User: The target is bacterial stringent starvation protein B: MLYDLLQDEEFSVILKNHATDIIEYLFEKNQEFGILVDLNAVTFEPMLPEEIYKNLPEFTLFLLMNYTYESAHLEDGQLSFEAGFGPQNFGSKVTVPIEAIVQIIVDETPIFVNLTASIAKKPKPKSSMEALLSNPENRRFLKKED

The starting minibinder is: MKEFKLSDFKGESAKVLFRKNGELFQVEVSSYEELKAVFRRLKEEGATLSRVVAFENGKRRRYAVNSERLYASLR

The two are predicted to dock like this:
């Protein structure tokens, strides 16, 4: 039941469109936000140094605040922004397909969740929610909801 | 997002977002003369411009920037 829904392309498109509308609204209101994203879907230009990249969690939280917020824009189904990484503030342009955004977060509270973005394309996952919640980095981000 | 031209600056204030030597920086300016001076310095330093955030009549507007075109327009 849930597994079939999370694999359904039509459902995924609905959630992608909803996320797009939300992000556009947040930009219109000049509201800063965060996104939780599957790192495998993220593109960095330039590529991050290996020492920085290897320490990023599988589901990485990007906070669009200050410089990063001002650099951000939506185009062609992708959200792009510039962020600094590591102790030397290595700058990179980050590009994320909207369908890969697992959560949109305002003031540490998820206001949007797209679980179709968090599942691996596996033939027989035990539980998409269990896989998401078993990652320590995801539990850390989700714990703030208390 | 509209591309920034010097004619878009109305003389109040702006933030210039740029990358230099792989790092991200921003600088605020409060006059046309400061804005031009910053752009000339950034051109000499080889910085890549990202955004200009201008404040016009108390309203904020974000602009994309083409570094080559902007630098070519400086006097």
């Amino acid at each position: 039941m849930l597994y079939d829904l999370l694999q359904d392309e039509e459902f995924s498109v609905i959630l992608k469109n909803h996320a797009t509308d939300i992000i556009e609204y947040l930009f219109e209101k000049n509201q800063e936000f965060g996104i939780l994203v599957d790192l495998n879907a993220v593109t960095f230009e330039p590529m991050l140094p290996e020492e920085i990249y290897k320490n990023l969690p599988e589901f990485t939280l990007f906070l669009l605040m200050n410089y990063t917020y001002e650099s951000a824009h939506l185009e062609d189904g992708q959200l792009s922004f510039e962020a600094g990484f590591g102790p030397q503030n290595f700058g990179s342009k980050v590009t994320v397909p909207i369908e890969a955004i697992v959560q949109i977060i305002v003031d540490e509270t998820p206001i949007f969740v797209n679980l179709t973005a968090s599942i691996a394309k596996k033939p027989k996952p035990k539980s998409s929610m269990e896989a998401l919640l078993s990652n320590p980095e995801n539990r850390r981000f989700l714990k703030k909801e208390d | 997002m509209k591309e920034f031209k010097l004619s878009d600056f109305k003389g109040e204030s702006a933030k210039v977002l740029f990358r230099k030597n792989g790092e991200l920086f921003q600088v605020e300016v409060s006059s046309y003369e400061e804005l031009k001076a910053v752009f000339r310095r950034l051109k000499e330093e080889g910085a890549t411009l990202s955004r200009v955030v201008a404040f016009e009549n108390g309203k904020r507007r974000r602009y994309a920037v083409n570094s080559e075109r902007l630098y070519a327009s400086l006097r």

How does it sit?

Expert: It lays a four-stranded sheet against the target. Binder Leu17 and Leu24 pack around target Tyr67, while binder Arg51, Arg60 and Arg62 make polar contacts around target Glu70. All structures and binding effects here are computed, not measured. Each step mutates the best binder so far, the parent sequence.

User: Binder Phe18 grazes target Tyr67, and binder Arg19 grazes target Glu45, Pro46 and Gly91. Do p.Phe18Tyr and p.Arg19Leu make a better binder?

Expert: No, it's predicted to be no different. Binder Tyr18 still only grazes, and Leu19 makes no lasting contact, so both positions seem peripheral.

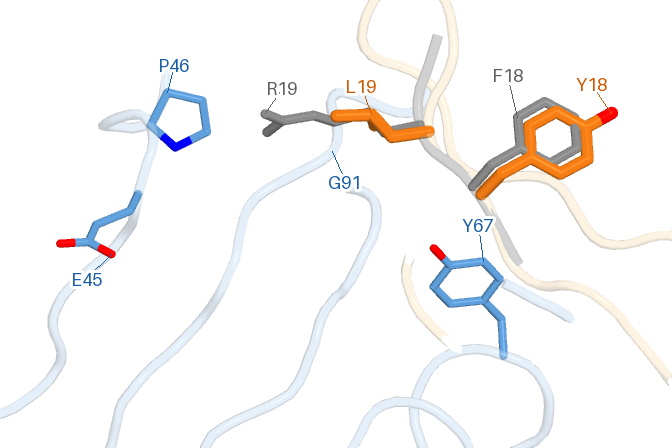
Mutations p.Phe18Tyr and p.Arg19Leu near target Glu45, Pro46, Tyr67 and Gly91, with old side chains gray, new ones orange and target residues blue. Only one of the repeated predictions is pictured each time, with dashes for its possible hydrogen bonds; a bond that most other predictions lack is treated as absent in the text.

User: Binder Leu24 packs against target Tyr67, Glu82, Ala83 and Gly91. Binder Arg60 hydrogen-bonds to target Asn30 and salt-bridges target Glu70. Is the p.Leu24Ile, p.Arg60Ile variant predicted to be better?

Expert: No, predicted far worse, with no reliable placement on the target. Isoleucine cannot form a salt bridge, and its early branching may fit position 24 poorly.

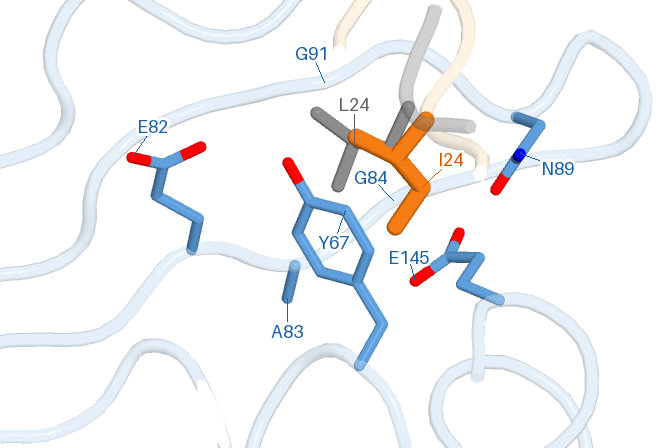
Mutation p.Leu24Ile near target Tyr67, Glu82, Ala83 and Gly91.

User: Would p.Phe18Val with p.Leu24Lys, changing the light and the close contact with target Tyr67, be a step backward?

Expert: Yes, predicted binding worsens sharply, and the docking is uncertain. Burying lysine's charge is a plausible cost, though valine may contribute.

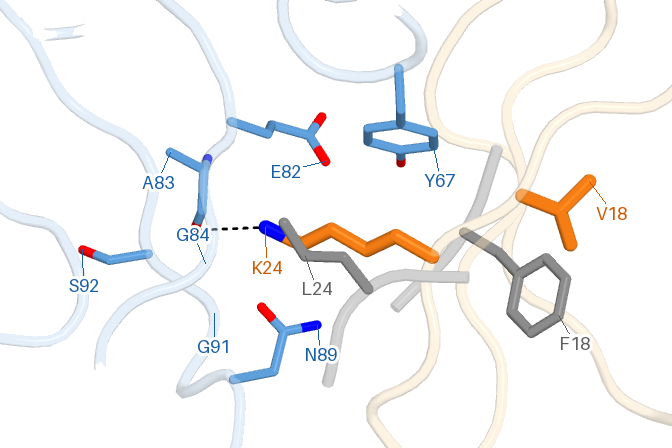
Mutations p.Leu24Lys and p.Phe18Val near target Tyr67, Glu82 and Gly91.

User: Binder Ser50 hydrogen-bonds to target Glu82. Is p.Ser50Arg, with p.Leu24His and p.Arg60Tyr at the packing and salt-bridge sites, a gain or a loss?

Expert: Seemingly a large loss, with no dependable complex predicted. Histidine is more polar than leucine and tyrosine lacks arginine's charge, but the three effects cannot be separated.

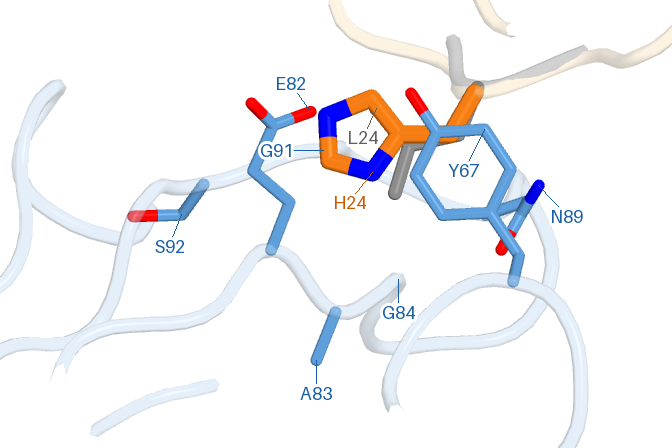
Mutation p.Leu24His, overlaid on the parent's pose, near target Tyr67, Glu82 and Gly91.

User: At those packing and salt-bridge sites, do p.Leu24Ile and p.Arg60Gln improve the binder?

Expert: No, they give a far worse one in the prediction, without a settled pose. Glutamine can hydrogen-bond but is uncharged, and isoleucine remains a suspect too.

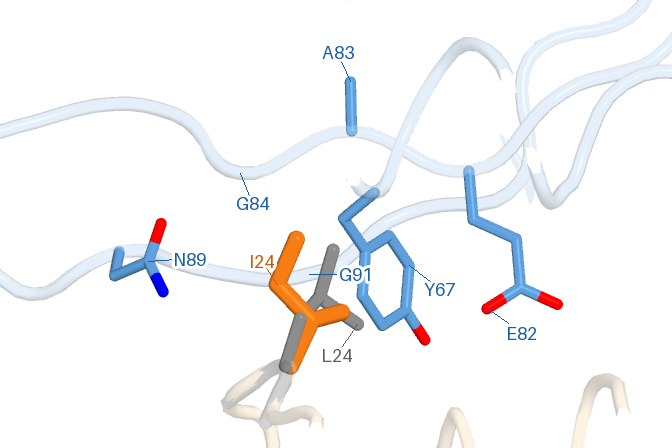
Mutation p.Leu24Ile beside target Tyr67, Ala83 and Gly91.

User: Binder Lys15 brushes target Glu70, while binder Arg51 hydrogen-bonds to target His73 and the Ser71 backbone. Is the p.Lys15His, p.Arg51Leu variant predicted to be better?

Expert: No, predicted much worse, with no trustworthy pose. Leucine's side chain cannot hydrogen-bond, which probably matters more than altering a glancing contact.

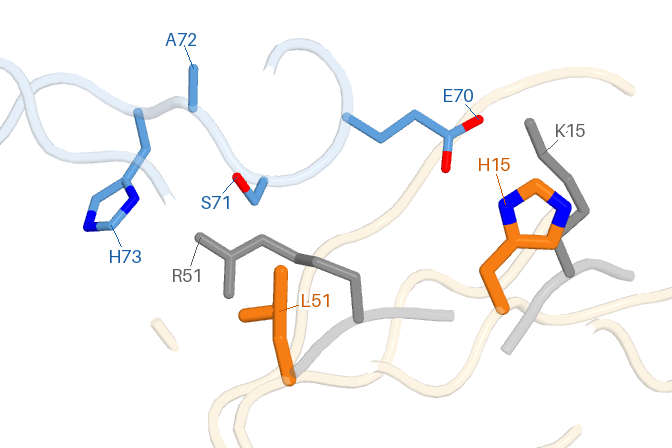
Mutations p.Arg51Leu and p.Lys15His near target Glu70, Ser71 and His73.

User: Binder Glu23 skims target Gln88 and Asn89. Would p.Glu23Tyr be a step backward, combined with p.Phe18Asn at the edge and p.Arg60Gln at the salt bridge?

Expert: Yes, modelled binding falls steeply and placement is unclear. Losing the bridge may explain it, although asparagine could also destabilize the binder's strand.

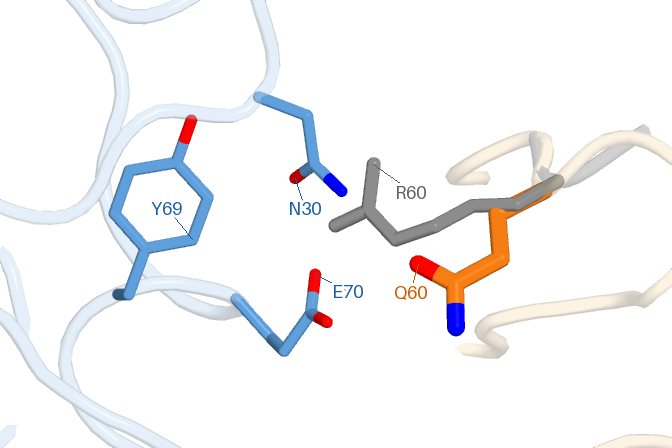
Mutation p.Arg60Gln, overlaid on the parent's pose, near target Asn30, Tyr69 and Glu70.

User: Are p.Arg51Lys and p.Arg60Lys, at the contacts with target Ser71, His73, Asn30 and Glu70, a gain or a loss?

Expert: Seemingly a heavy loss, as no convincing pose is predicted. Charge is preserved, so at least one site probably needs arginine's reach or its several hydrogen-bond donors.

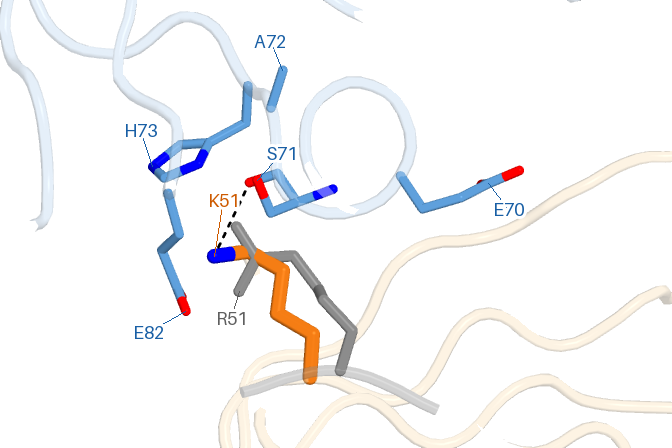
Mutation p.Arg51Lys near target Ser71, Ala72 and His73.

User: Do p.Leu24Val and p.Arg60Trp, changing the contacts with target Tyr67 and Glu70, make a better binder?

Expert: No, a far worse one is predicted, with uncertain docking. Valine may underfill its site, while tryptophan brings bulk without charge.

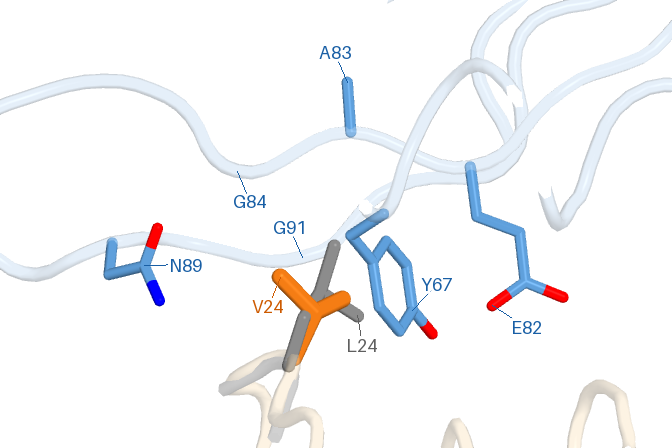
Mutation p.Leu24Val near target Tyr67, Glu82, Ala83 and Gly91.

User: Binder Phe55 has no stable target contact. Is p.Phe55Arg, with p.Phe18Tyr and p.Leu24Phe around target Tyr67, predicted to be better?

Expert: Yes, predicted better, and all three enter the parent sequence. Binder Phe24 keeps leucine's partners and adds target Ser92, while binder Glu23 now packs against and hydrogen-bonds to target Asn89. Binder Tyr18 still grazes and Arg55 stays clear. The larger nonpolar ring at 24 plausibly fills the site better, though its effect isn't isolated.

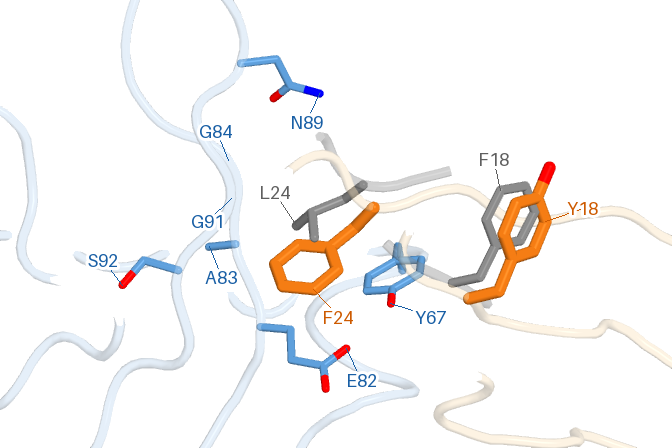
Mutations p.Leu24Phe and p.Phe18Tyr near target Tyr67, Glu82, Gly91 and Ser92.

User: Binder Arg19 brushes target Pro46 and Gly91, and binder Arg75 has no regular partner. Would p.Arg19Met with p.Arg75Gln be a step backward?

Expert: No, a predicted step forward, and both join the parent sequence. Neither new residue holds a target contact, so the contacts don't explain the gain.

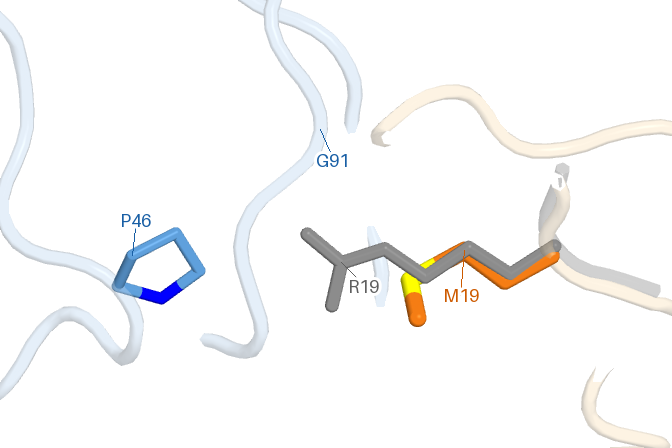
Mutation p.Arg19Met near target Pro46 and Gly91.

User: Binder Arg62 packs against target Glu70 and hydrogen-bonds to the backbone of target Tyr69, Glu70 and Ala72. Is p.Arg62Tyr, with p.Ser50Arg opposite target Glu82, a gain or a loss?

Expert: Seemingly a large loss, with no reliable complex predicted. Tyrosine probably cannot reproduce that cluster of backbone bonds.

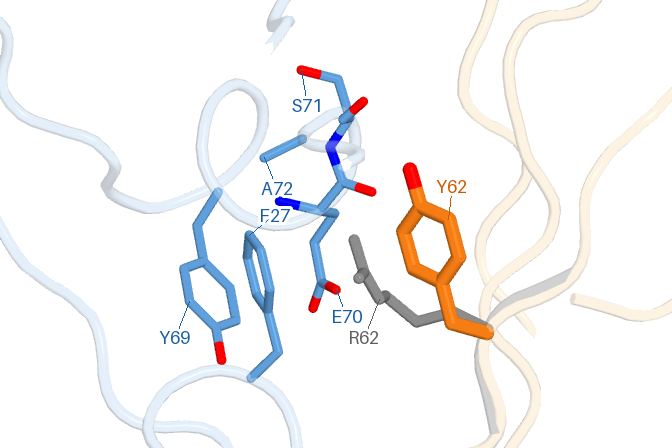
Mutation p.Arg62Tyr, overlaid on the parent's pose, near target Phe27, Tyr69, Glu70 and Ala72.

User: Binder Leu17 packs against target Tyr67, Glu70 and Ser71, and binder Glu23 bonds to target Asn89. Do p.Leu17Thr and p.Glu23Ser improve the binder?

Expert: No, it's predicted to be much worse, without a clear pose. Both replacements are shorter and may fall short of their partners.

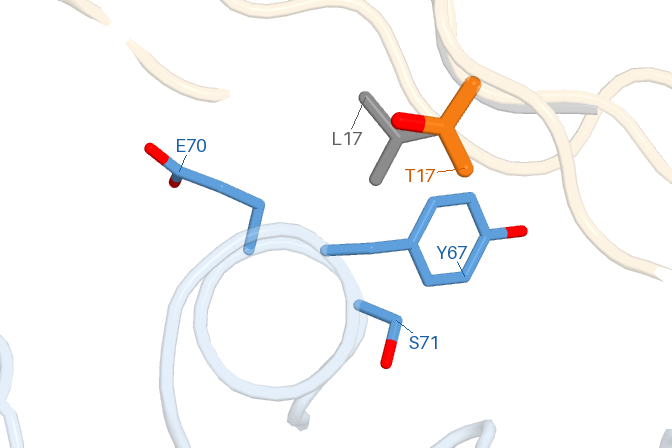
Mutation p.Leu17Thr, overlaid on the parent's pose, near target Tyr67, Glu70 and Ser71.

User: Binder Gly22 shares a backbone hydrogen bond with target Gly91. Is p.Gly22Lys, with p.Arg62Lys at the backbone-binding site, predicted to be better?

Expert: No, predicted far worse. Both lysines keep the old contacts, which leaves the drop unexplained. Replacing glycine might strain the binder's loop, or lysine might bond less well than arginine.

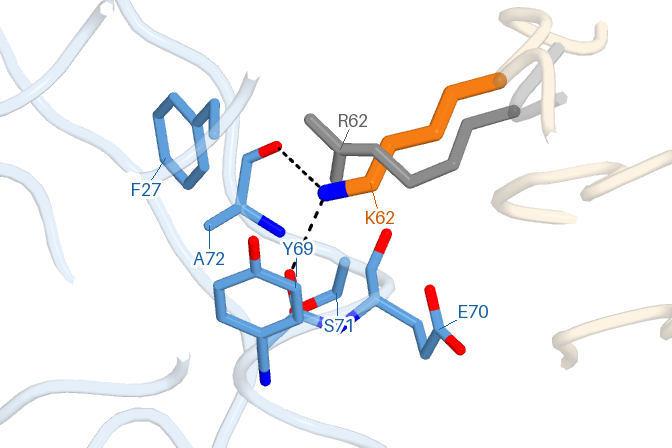
Mutation p.Arg62Lys near target Tyr69, Glu70 and Ala72.

User: Binder Phe25 skims target Tyr67. Would p.Phe25Gln be a step backward, alongside p.Lys15Arg beside target Glu70 and p.Glu23Leu at the bond to target Asn89?

Expert: No, the prediction is more like standing still, so the parent sequence stays. Binder Arg15 gains a salt bridge to target Glu70, and binder Gln25 still skims. Binder Leu23 packs against target Asn89 without the hydrogen bond, and binder Leu17 loses target Ser71. These changes may cancel.

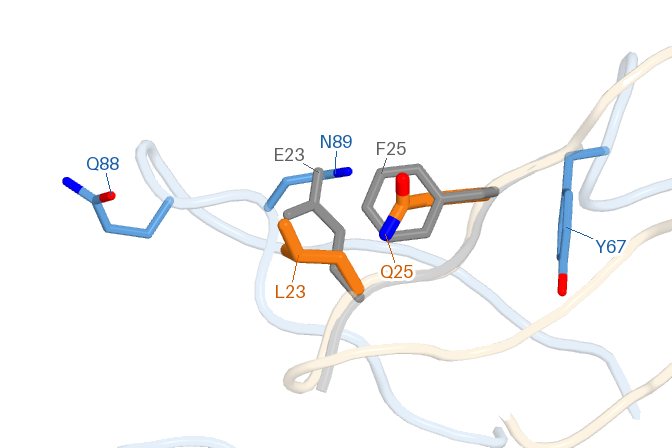
Mutations p.Glu23Leu and p.Phe25Gln near target Tyr67, Gln88 and Asn89.

User: Are p.Leu17Met and p.Phe25Val, at a close and a light contact with target Tyr67, a gain or a loss?

Expert: Seemingly neither, a predicted wash, and neither is kept. Binder Met17 retains leucine's partners, Val25 still skims, and Gln26 now packs against target Tyr67. Methionine appears long and nonpolar enough to substitute.

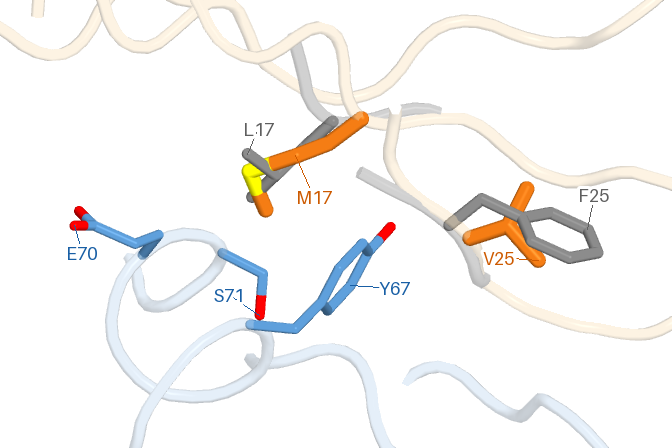
Mutations p.Leu17Met and p.Phe25Val near target Tyr67, Glu70 and Ser71.

User: In the parent sequence, Gln26 only brushes target Tyr67, and Ser50 hydrogen-bonds to target Glu82. Do p.Gln26Met and p.Ser50Arg make a better binder?

Expert: Yes, they are predicted to, and both are kept. Binder Met26 packs against target Asn66, Tyr67 and Glu70, and binder Arg50 salt-bridges target Glu82. Binder Arg51 gains bonds to the backbone of target Glu70 and Ala72. Binder Lys15 now packs against target Glu70, while binder Val53 and Arg62 stop doing so. Added packing and charge pairing may both help, suggesting that the earlier losses with p.Ser50Arg came from its companion mutations.

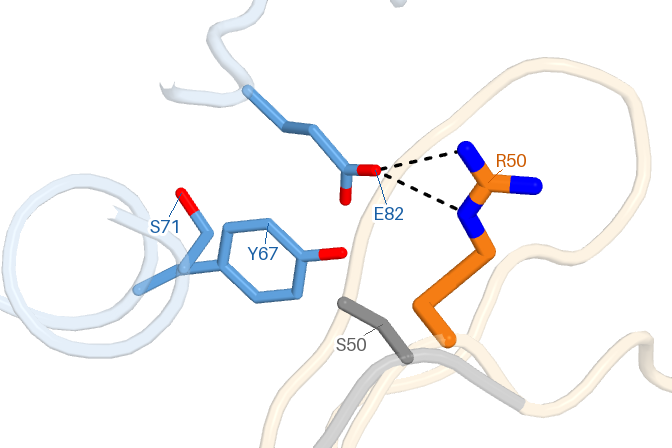
Mutation p.Ser50Arg near target Tyr67, Ser71 and Glu82.

User: Which design is best overall?

Expert: This one, predicted to bind far better than the start, with a confidently modelled interface: MKEFKLSDFKGESAKVLYMKNGEFFMVEVSSYEELKAVFRRLKEEGATLRRVVARENGKRRRYAVNSERLYASLQ

It carries p.Phe18Tyr, p.Arg19Met, p.Leu24Phe, p.Gln26Met, p.Ser50Arg, p.Phe55Arg and p.Arg75Gln.

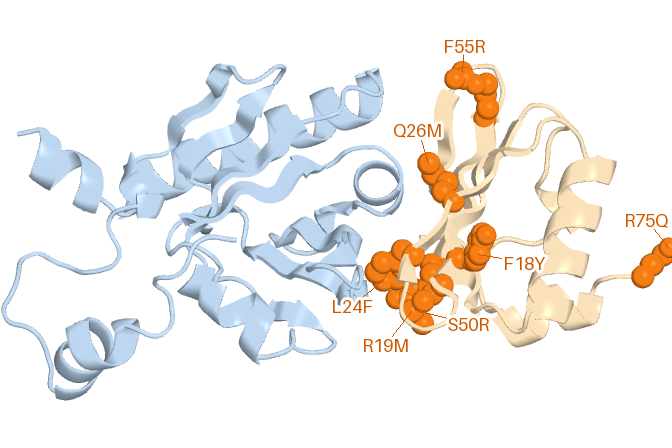
The final complex, with the target pale blue, the binder pale orange and side chains that differ from the start as orange spheres.

User: What does this target want from a binder?

Expert: The predictions favor sizeable nonpolar side chains around target Tyr67: leucine or methionine at binder position 17, phenylalanine at 24 and methionine at 26. They favor arginine at binder 50 for target Glu82, at 51 for target His73 and the nearby backbone, at 60 for target Asn30 and Glu70, and at 62 for target Phe27 and the Ala72 backbone. Binder Lys15 adds a salt bridge to target Glu70, while binder Gly22 and Glu23 hold target Gly91 and Asn89.

They disfavor polar or beta-branched residues at binder 17 and 24, and replacing Gly22, Arg51, Arg60 or Arg62, even with lysine. Because the mutations came in groups, each single-position preference remains an inference.